A tyrosine on a β-strand, with acidic side chains close by, marks this site on the target, an (S)-ureidoglycine aminohydrolase cupin domain-containing protein from Pseudomonadota. The binder is an antibody Fv. All structures, and all verdicts on whether binding rises, falls or holds, are computed rather than measured.

Target: MTIQKFADVTTAELPSLDLPGIDALMKDFATQGTSGAPITFGMFRMSSGEPLAYDYEFDEYKLVLEGEIDVKDESGTTTTFTTGDVIQFAKGDKVVFSSASTGLAFYVAQR

Starting design: VH: EVQLQQSGTVLARPGTSVKMSCKASGYTSINLIIHWVKQRPGQGLEWIGSILLSYRYSNYKQKFKGKAKLTAVTSASTAYMEVNSLTNEDSAVYYCTRQYLGGNPTYWGQGTLVTVSA VL: DIQMTQTTSSLSASLGDRVTIGCRASQDILTKLNWYQQKPDGAVRLLIYYAQVLESGVPSRFSGSGSGTHFSLTISNLEQEDIGTYFCHQDETHRWTFGSGTKLEIK

Predicted structure:
Amino acid sequence: MTIQKFADVTTAELPSLDLPGIDALMKDFATQGTSGAPITFGMFRMSSGEPLAYDYEFDEYKLVLEGEIDVKDESGTTTTFTTGDVIQFAKGDKVVFSSASTGLAFYVAQR
Amino acid sequence: EVQLQQSGTVLARPGTSVKMSCKASGYTSINLIIHWVKQRPGQGLEWIGSILLSYRYSNYKQKFKGKAKLTAVTSASTAYMEVNSLTNEDSAVYYCTRQYLGGNPTYWGQGTLVTVSA
Amino acid sequence: DIQMTQTTSSLSASLGDRVTIGCRASQDILTKLNWYQQKPDGAVRLLIYYAQVLESGVPSRFSGSGSGTHFSLTISNLEQEDIGTYFCHQDETHRWTFGSGTKLEIK
């Protein structure tokens, strides 16, 4: 049994996904669990540039903390999420991330 | 659920090239990254580079730039590695292994043995 | 690049033993540490990812621990099929690096 603090995650420096033309930063901070269905939390920043296509192989929630993140689904519908909004992703979802400016999100994924 | 099938053993002469393949079957993902790893006889594992199949964007360890060339046919979920100007130092088993972008690595191919001899 | 160090190159142990294999990273990799088993025939499989998560189908006698720069793999109740070489691997960066491996032999 352990309560553990992860300080200052919302201001932590995030590494780039290092994809040409795509301004996306991401860092996993911790994983809890030893088998079955582990959970991982981290931070994601999407900024203006080329959009990021992503196919989910796991369930995830993102909470937008700053700015805006646009998510386009397979139907072609784009939804804008802003501060306080939660985005639900399920295994098998195929999405495209973008932002007109920049958006920062906390996430928890089952992975 | 995802399996990686690599091409067969290669016997090659010094100075020639070899092109080997790694086919992913099962679940197909736009975020599929194939990594290539070299293991010389009796040695450890050495990362060569990776390719993100959907964008065909590749990264290389510095010593392999110009020596190895990573390509892909995205519609066939197949990655290729060509190793040129073969020498005895290139005799190794070459593995491919799968990772999804932002996730953990999972499956390994069975390896391709390349033997370079005069 | 991040250097991964396994100081023990080989271990000899008896069936039923508990063995622990260590791995150190040259810089903080959080929990982005994986353990692989390479069988004598060359086949490689993932055992542990995120330092502690057991891959599906891997026996529960395998476990992993650690974070930051110090990590270990433990095999309890050693079985004959556990013969092989164990590698640690970091994927904190896309420029992967591996430990040199620890060969496990049954005496």
């Amino acid at each position: 049994m352990t309560i553990q603090k992860f300080a200052d995650v919302t201001t932590a420096e995030l590494p780039s996904l290092d994809l040409p033309g795509i301004d996306a930063l991401m860092k996993d901070f911790a994983t809890q669990g030893t088998s079955g269905a582990p959970i991982t939390f981290g931070m994601f920043r999407m900024s203006s540039g080329e959009p990021l296509a992503y196919d989910y192989e796991f369930d995830e929630y993102k909470l937008v903390l700053e700015g805006e993140i646009d998510v386009k689904d397979e139907s072609g519908t784009t939804t804008t999420f802003t501060t306080g909004d939660v985005i639900q992703f399920a295994k098998g979802d195929k999405v495209v991330f973008s932002s007109a400016s920049t958006g920062l999100a906390f996430y928890v994924a089952q992975r | 659920e995802v399996q990686l099938q690599q091409s067969g053993t290669v016997l090659a002469r010094p100075g020639t090239s070899v092109k080997m393949s790694c086919k992913a079957s099962g679940y197909t993902s736009i975020n599929l990254i194939i990594h290539w790893v070299k293991q010389r006889p009796g040695q450890g594992l050495e990362w060569i580079g990776s390719i993100l199949l959907s964008y065909r964007y590749s990264n290389y360890k510095q010593k392999f730039k110009g020596k190895a060339k990573l390509t892909a046919v995205t519609s066939a979920s197949t990655a290729y590695m060509e190793v040129n100007s073969l020498t005895n130092e290139d005799s190794a088993v070459y593995y491919c292994t799968r990772q999804y972008l932002g996730g953990n690595p999972t499956y390994w191919g069975q390896g391709t043995l390349v033997t370079v001899s005069a | 690049d991040i250097q991964m160090t396994q100081t023990t190159s080989s271990l000899s142990a008896s069936l039923g033993d508990r063995v622990t294999i260590g791995c150190r990273a040259s810089q903080d990799i959080l929990t982005k540490l994986n353990w692989y088993q390479q069988k004598p025939d060359g086949a490689v499989r993932l055992l542990i990812y995120y330092a502690q998560v057991l891959e599906s189908g891997v026996p529960s006698r395998f476990s992993g621990s650690g974070s930051g720069t110090h990590f270990s793999l433990t095999i309890s109740n050693l079985e004959q099929e556990d013969i092989g070489t164990y590698f640690c691997h970091q994927d904190e960066t896309h420029r992967w690096t591996f430990g040199s491996g620890t060969k496990l032999e049954i005496k």

Numbering runs sequentially along each chain, not by an antibody scheme. That tyrosine, target Tyr54, initially meets heavy-chain Ile30, Asn31 and Leu101. CDR-H2 lies along the target loop around Leu19, while the light chain reaches target Asp28, Thr31 and Arg111. Each candidate is made from and compared with the working design, the best so far.

## Candidate 1

With heavy-chain Y27L and light-chain K32E, does the antibody hold on more firmly? No, its predicted grip is far weaker. Light-chain Lys32 forms a salt bridge with target Asp28, and glutamate replaces that attraction with probable repulsion. In CDR-H1, leucine only grazes target Glu57, where tyrosine rested. The pose shifts, and heavy-chain Ile30 loses its backbone hydrogen bond to target Asp55.

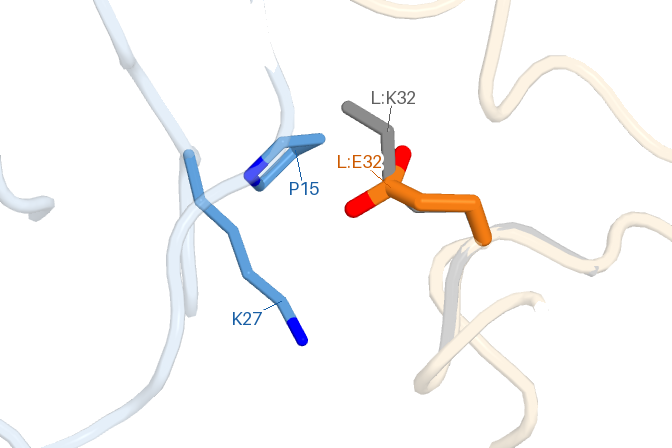
Light-chain K32E near target Pro15 and Lys27, with the old binder overlaid on the new pose (old side chain gray, new orange, target blue). These views use one predicted model apiece and draw its polar contacts as dashes; the text counts only contacts that most of the models share.

## Candidate 2

Would you regret ordering heavy-chain S29D with light-chain L30M? Probably, since predicted binding worsens. Heavy-chain Ser29 hydrogen-bonds to target Glu57, whereas aspartate brings a negative charge beside target Asp55 and Glu57, which likely repel it. Light-chain position 30 makes only glancing contact either way.

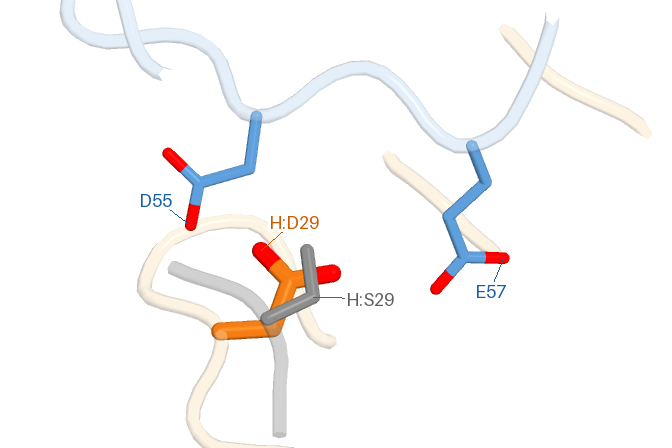
Heavy-chain S29D beside target Asp55 and Glu57.

## Candidate 3

Does heavy-chain Y55S/N59W undermine the working design? Yes, severely, according to the prediction. In CDR-H2, Tyr55 lies against target Ile22 and hydrogen-bonds to the backbone of target Ala53, while heavy-chain Asn59 merely brushes target Asp18. Serine is probably too short to replace the tyrosine, but this candidate cannot be placed reliably, so its contacts are unknown.

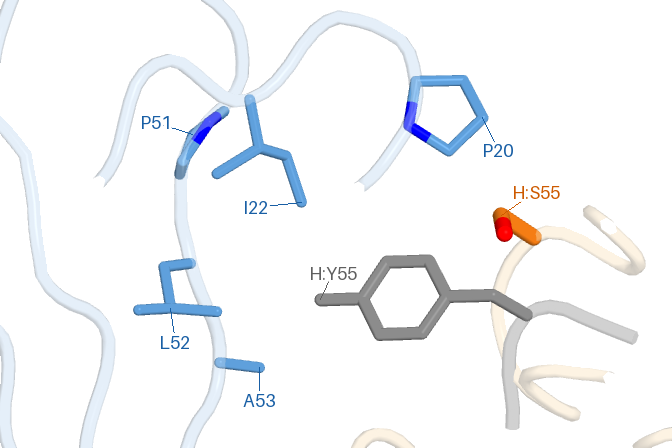
Heavy-chain Y55S with target Pro20, Ile22 and Ala53.

## Candidate 4

Which binds more strongly, the working design or heavy-chain S29N with light-chain V53N? The working design, by a wide computed margin. Heavy-chain Asn29 keeps the hydrogen bond to target Glu57 and adds one to the backbone of target Asp55. In CDR-L2, however, polar asparagine gives up valine's snug fit against target Thr34 and Pro38, a plausible cost. The salt bridge from heavy-chain Arg98 to target Glu57 also disappears.

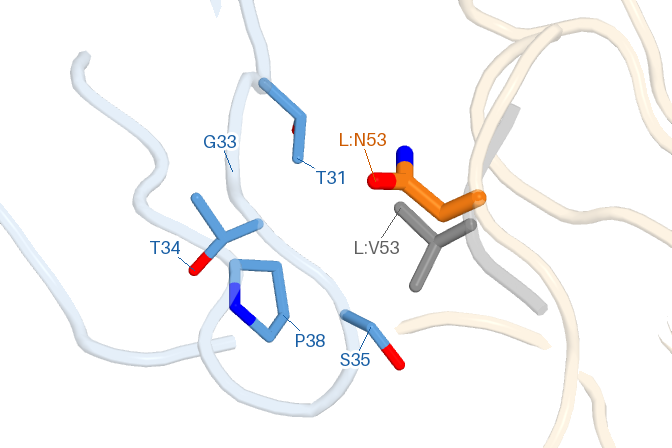
Light-chain V53N near target Thr31, Thr34 and Pro38.

## Candidate 5

Is heavy-chain S29K/R98K better, worse or a tie? A predicted tie. Heavy-chain Lys29 leans on target Asp55 and Glu57 without serine's hydrogen bond, and heavy-chain Lys98 drops arginine's salt bridge. A positive charge arriving near the acidic pair may offset these losses.

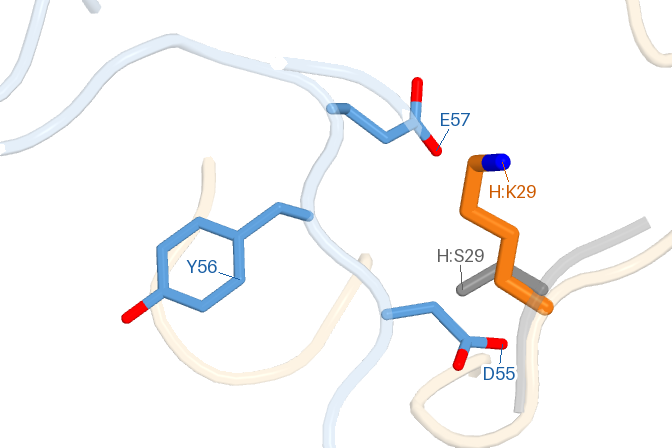
Heavy-chain S29K beside target Asp55, Tyr56 and Glu57.

## Candidate 6

Does light-chain E55W give a firmer hold? No, the modelled hold is weaker. This CDR-L2 glutamate has no lasting target contact, and tryptophan only skims target Ser35. The bulky ring may disturb its neighbours: light-chain Lys32 loses its salt bridge, and light-chain Tyr50 no longer rests against target Arg111.

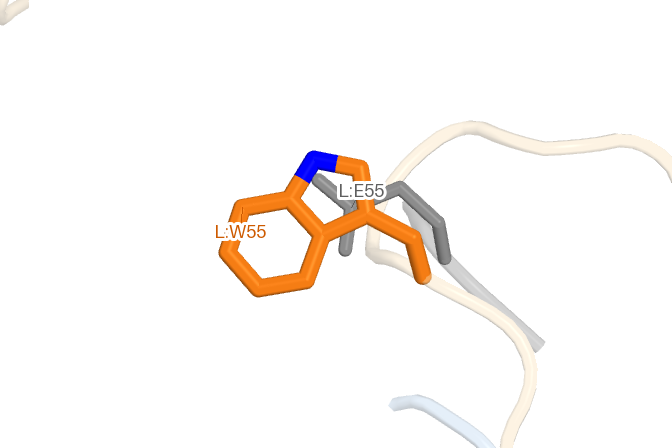
Light-chain E55W, with no target residue near enough to draw.

## Candidate 7

Is heavy-chain Y57F/G102F an order you would regret? No, predicted binding improves, and this replaces the starting sequence as the working design. In CDR-H3, Gly102 offers only a backbone hydrogen bond to target Arg111. Phenylalanine keeps it and settles against target Leu17, Met26 and Tyr54, a hydrophobic patch suited to a ring. Heavy-chain position 57, shedding its hydroxyl, moves from target Asp18 and Pro20 to Leu19 and Pro20. Burying nonpolar surface probably outweighs the bonds that heavy-chain Ser29 and Arg98 lose to target Glu57, though neither mutation is tested alone.

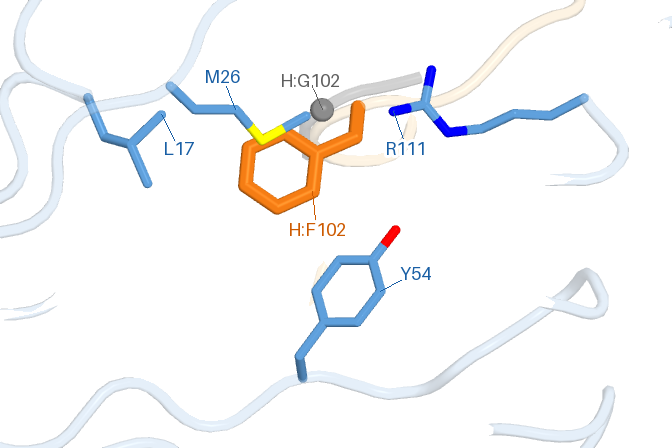
Heavy-chain G102F among target Leu17, Met26, Tyr54 and Arg111.

## Candidate 8

Does heavy-chain S29R/F57L erode what the working design does well? Yes, computed binding falls. Arginine finds no stable partner where serine lightly touched the acidic pair, while leucine meets target Leu19 and Pro20 as phenylalanine does. The cost may be indirect, since heavy-chain Tyr27 and Tyr55 lose hydrogen bonds and heavy-chain Leu101 loses its packing with target Tyr54.

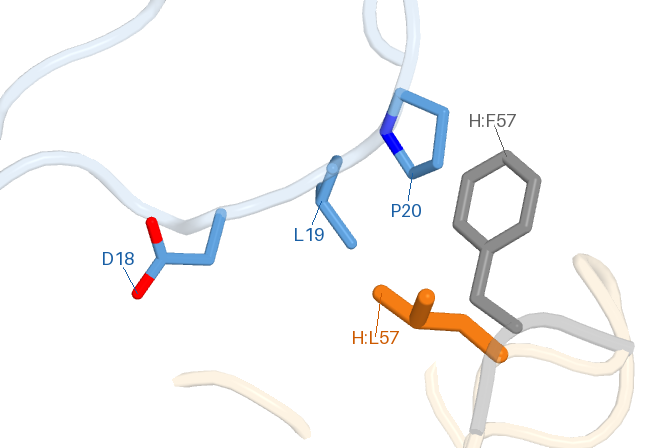
Heavy-chain F57L beside target Asp18, Leu19 and Pro20.

## Candidate 9

Which is stronger, light-chain E92Y or the working design? Neither, as they look equivalent in the model. This CDR-L3 glutamate hardly reaches target Lys27, and tyrosine makes no persistent contact, so the position appears peripheral.

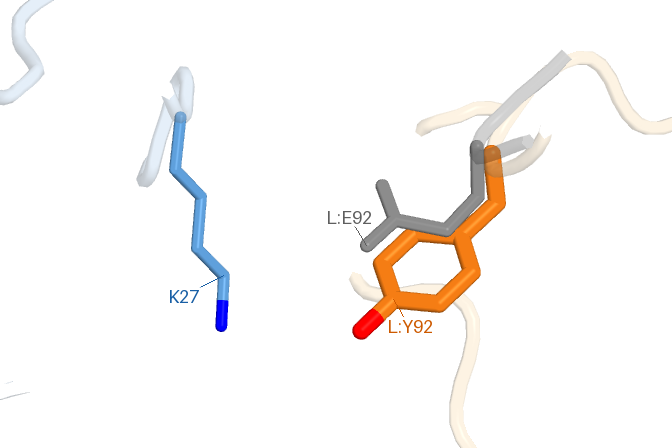
Light-chain E92Y near target Lys27.

## Candidate 10

Would you call heavy-chain Y55S/Y100L better, worse or level? Worse, by prediction. In CDR-H3, leucine preserves tyrosine's contact with target Glu57. Heavy-chain Ser55, though, reaches neither target Ile22 nor the backbone of target Ala53, making it the likelier cause. Both candidates carrying Y55S fall behind, although each has another mutation.

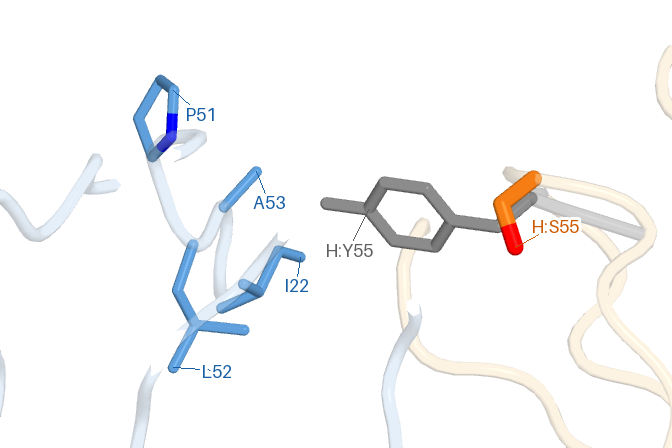
Heavy-chain Y55S with target Ile22, Pro51, Leu52 and Ala53.

## Candidate 11

Would heavy-chain L52Y with light-chain T31Q tighten the grip? Yes, it is predicted to, and both join the working design. In CDR-H2, tyrosine lies against target Leu19, which leucine by now scarcely reaches. In CDR-L1, threonine only brushes target Thr31, whereas the longer glutamine rests on it and hydrogen-bonds to its backbone. Extra reach may help at either site. Heavy-chain Asn31 also gains a hydrogen bond to the backbone of target Ala53.

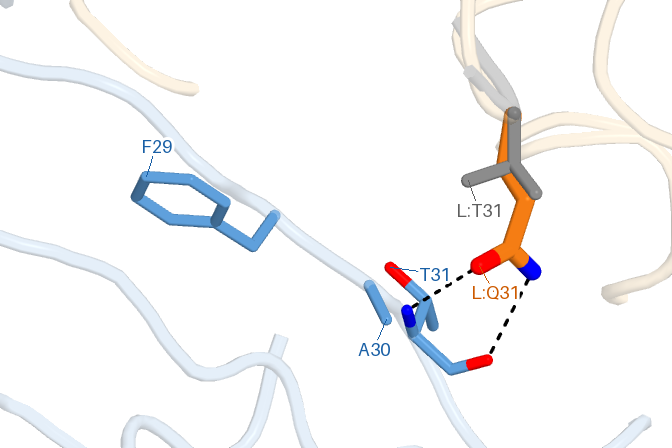
Light-chain T31Q beside target Phe29, Ala30 and Thr31.

## Candidate 12

Would ordering light-chain Q52I be cause for regret? Not really: expected binding is about the same, and the working design stays. In CDR-L2, glutamine's hydrogen bonds to the backbone of target Thr31 and Gly33 give way to isoleucine's nonpolar contact with target Thr34, apparently an even trade.

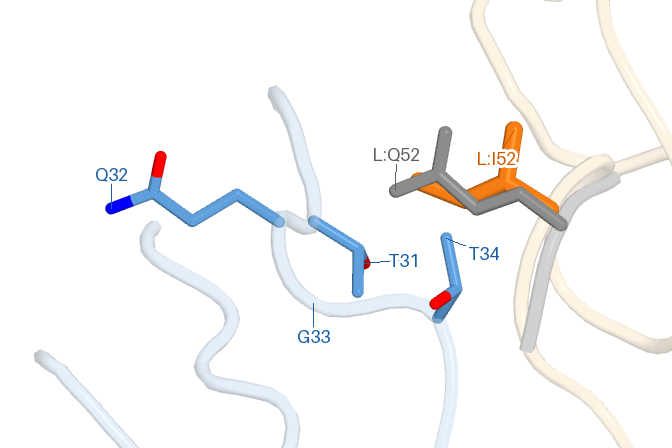
Light-chain Q52I along target Thr31 to Thr34.

## Candidate 13

Does heavy-chain F102Y with light-chain Q31T set the working design back? Yes, predicted binding drops sharply. Heavy-chain Tyr102 still meets target Leu17, Met26 and Tyr54, but its hydroxyl may be costly to bury there. The light-chain reversion removes the hydrogen bond and close fit to target Thr31. The contacts alone do not explain so large a drop.

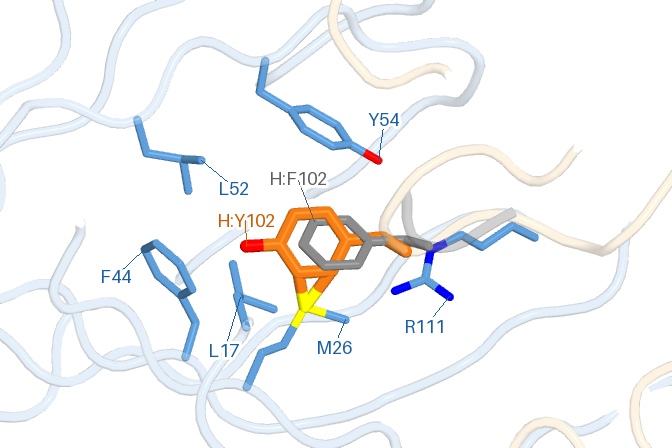
Heavy-chain F102Y among target Leu17, Met26, Phe44 and Tyr54.

## Candidate 14

How does heavy-chain G103L rank against the working design? It appears stronger in the model and is carried forward. This CDR-H3 glycine has no regular target contact, while leucine nestles against target Glu57, Phe58 and Arg111. It probably covers the aromatic ring and the carbon stems of the charged residues, outweighing the contact that heavy-chain Tyr100 loses with target Glu57.

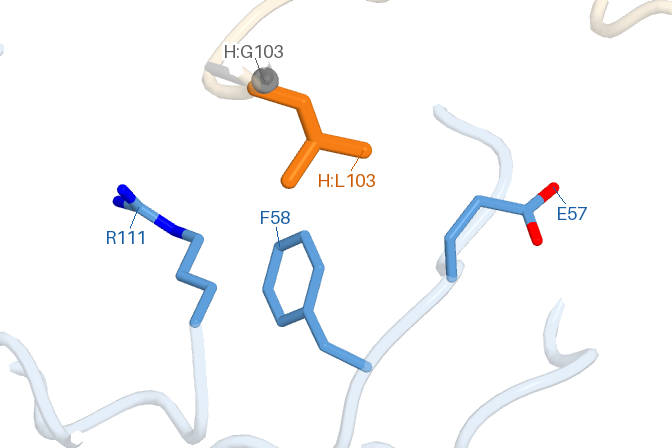
Heavy-chain G103L with target Glu57, Phe58 and Arg111.

## Candidate 15

Does heavy-chain S29K/F57M win, lose or tie? It ties in the computation and is not kept. Lysine turns serine's faint contact into a salt bridge with target Glu57, and methionine spans target Asp18 to Pro20, where phenylalanine now meets only the proline. Hydrogen bonds lost by heavy-chain Ile30 and Tyr55 may cancel those gains.

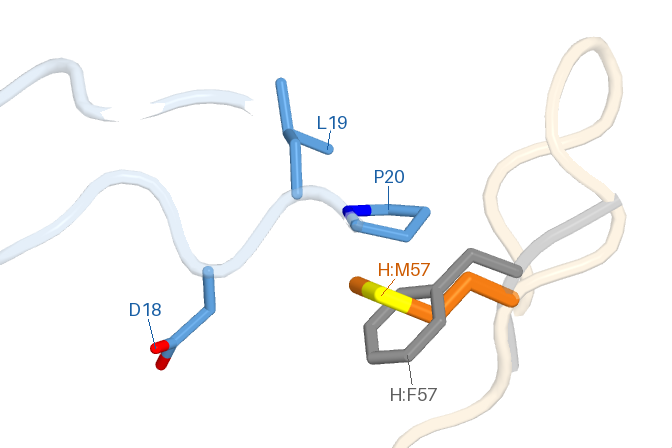
Heavy-chain F57M beside target Asp18, Leu19 and Pro20.

## What the target wants

The best design overall is candidate 14, carrying heavy-chain L52Y/Y57F/G102F/G103L and light-chain T31Q. It is predicted to bind far better than the start, with a confidently modelled interface.

Final design: VH: EVQLQQSGTVLARPGTSVKMSCKASGYTSINLIIHWVKQRPGQGLEWIGSIYLSYRFSNYKQKFKGKAKLTAVTSASTAYMEVNSLTNEDSAVYYCTRQYLFLNPTYWGQGTLVTVSA VL: DIQMTQTTSSLSASLGDRVTIGCRASQDILQKLNWYQQKPDGAVRLLIYYAQVLESGVPSRFSGSGSGTHFSLTISNLEQEDIGTYFCHQDETHRWTFGSGTKLEIK

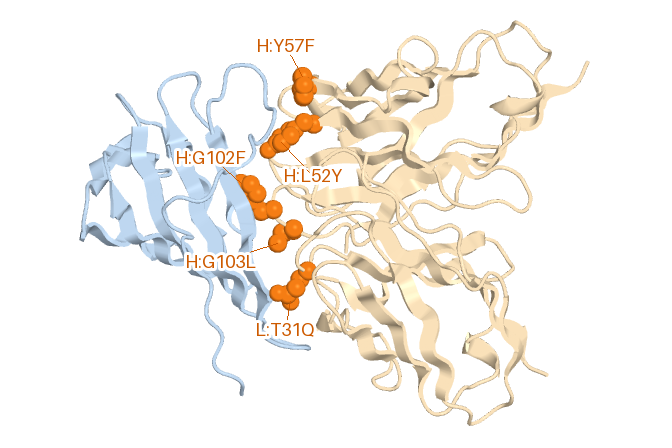
The final complex, with the target pale blue, the binder pale orange and mutated side chains as orange spheres.

The predictions favor hydrophobic side chains in CDR-H3: Leu101 against target Tyr54, Phe102 in the patch around target Leu17 and Met26, and Leu103 by target Phe58. Only the last is shown to help on its own. Along the target loop from Leu19 to Ile22, they favor aromatic residues at heavy-chain 52, 55 and 57, though methionine seems tolerable at 57. Heavy-chain Ile30 and Asn31 hold the target strand around Tyr54, and heavy-chain Tyr27 engages target Glu57.

On the light chain, they favor a positive Lys32 opposite target Asp28, Gln31 reaching the target backbone, Tyr50 against target Arg111, and nonpolar Val53 by target Pro38. Light-chain positions 52 and 92 look more forgiving.

They argue against tryptophan at light-chain 55. Less certainly, because these mutations come in pairs, they also disfavor acidic residues facing the target's acids, serine at heavy-chain 55, and added polarity at heavy-chain 102 or light-chain 53.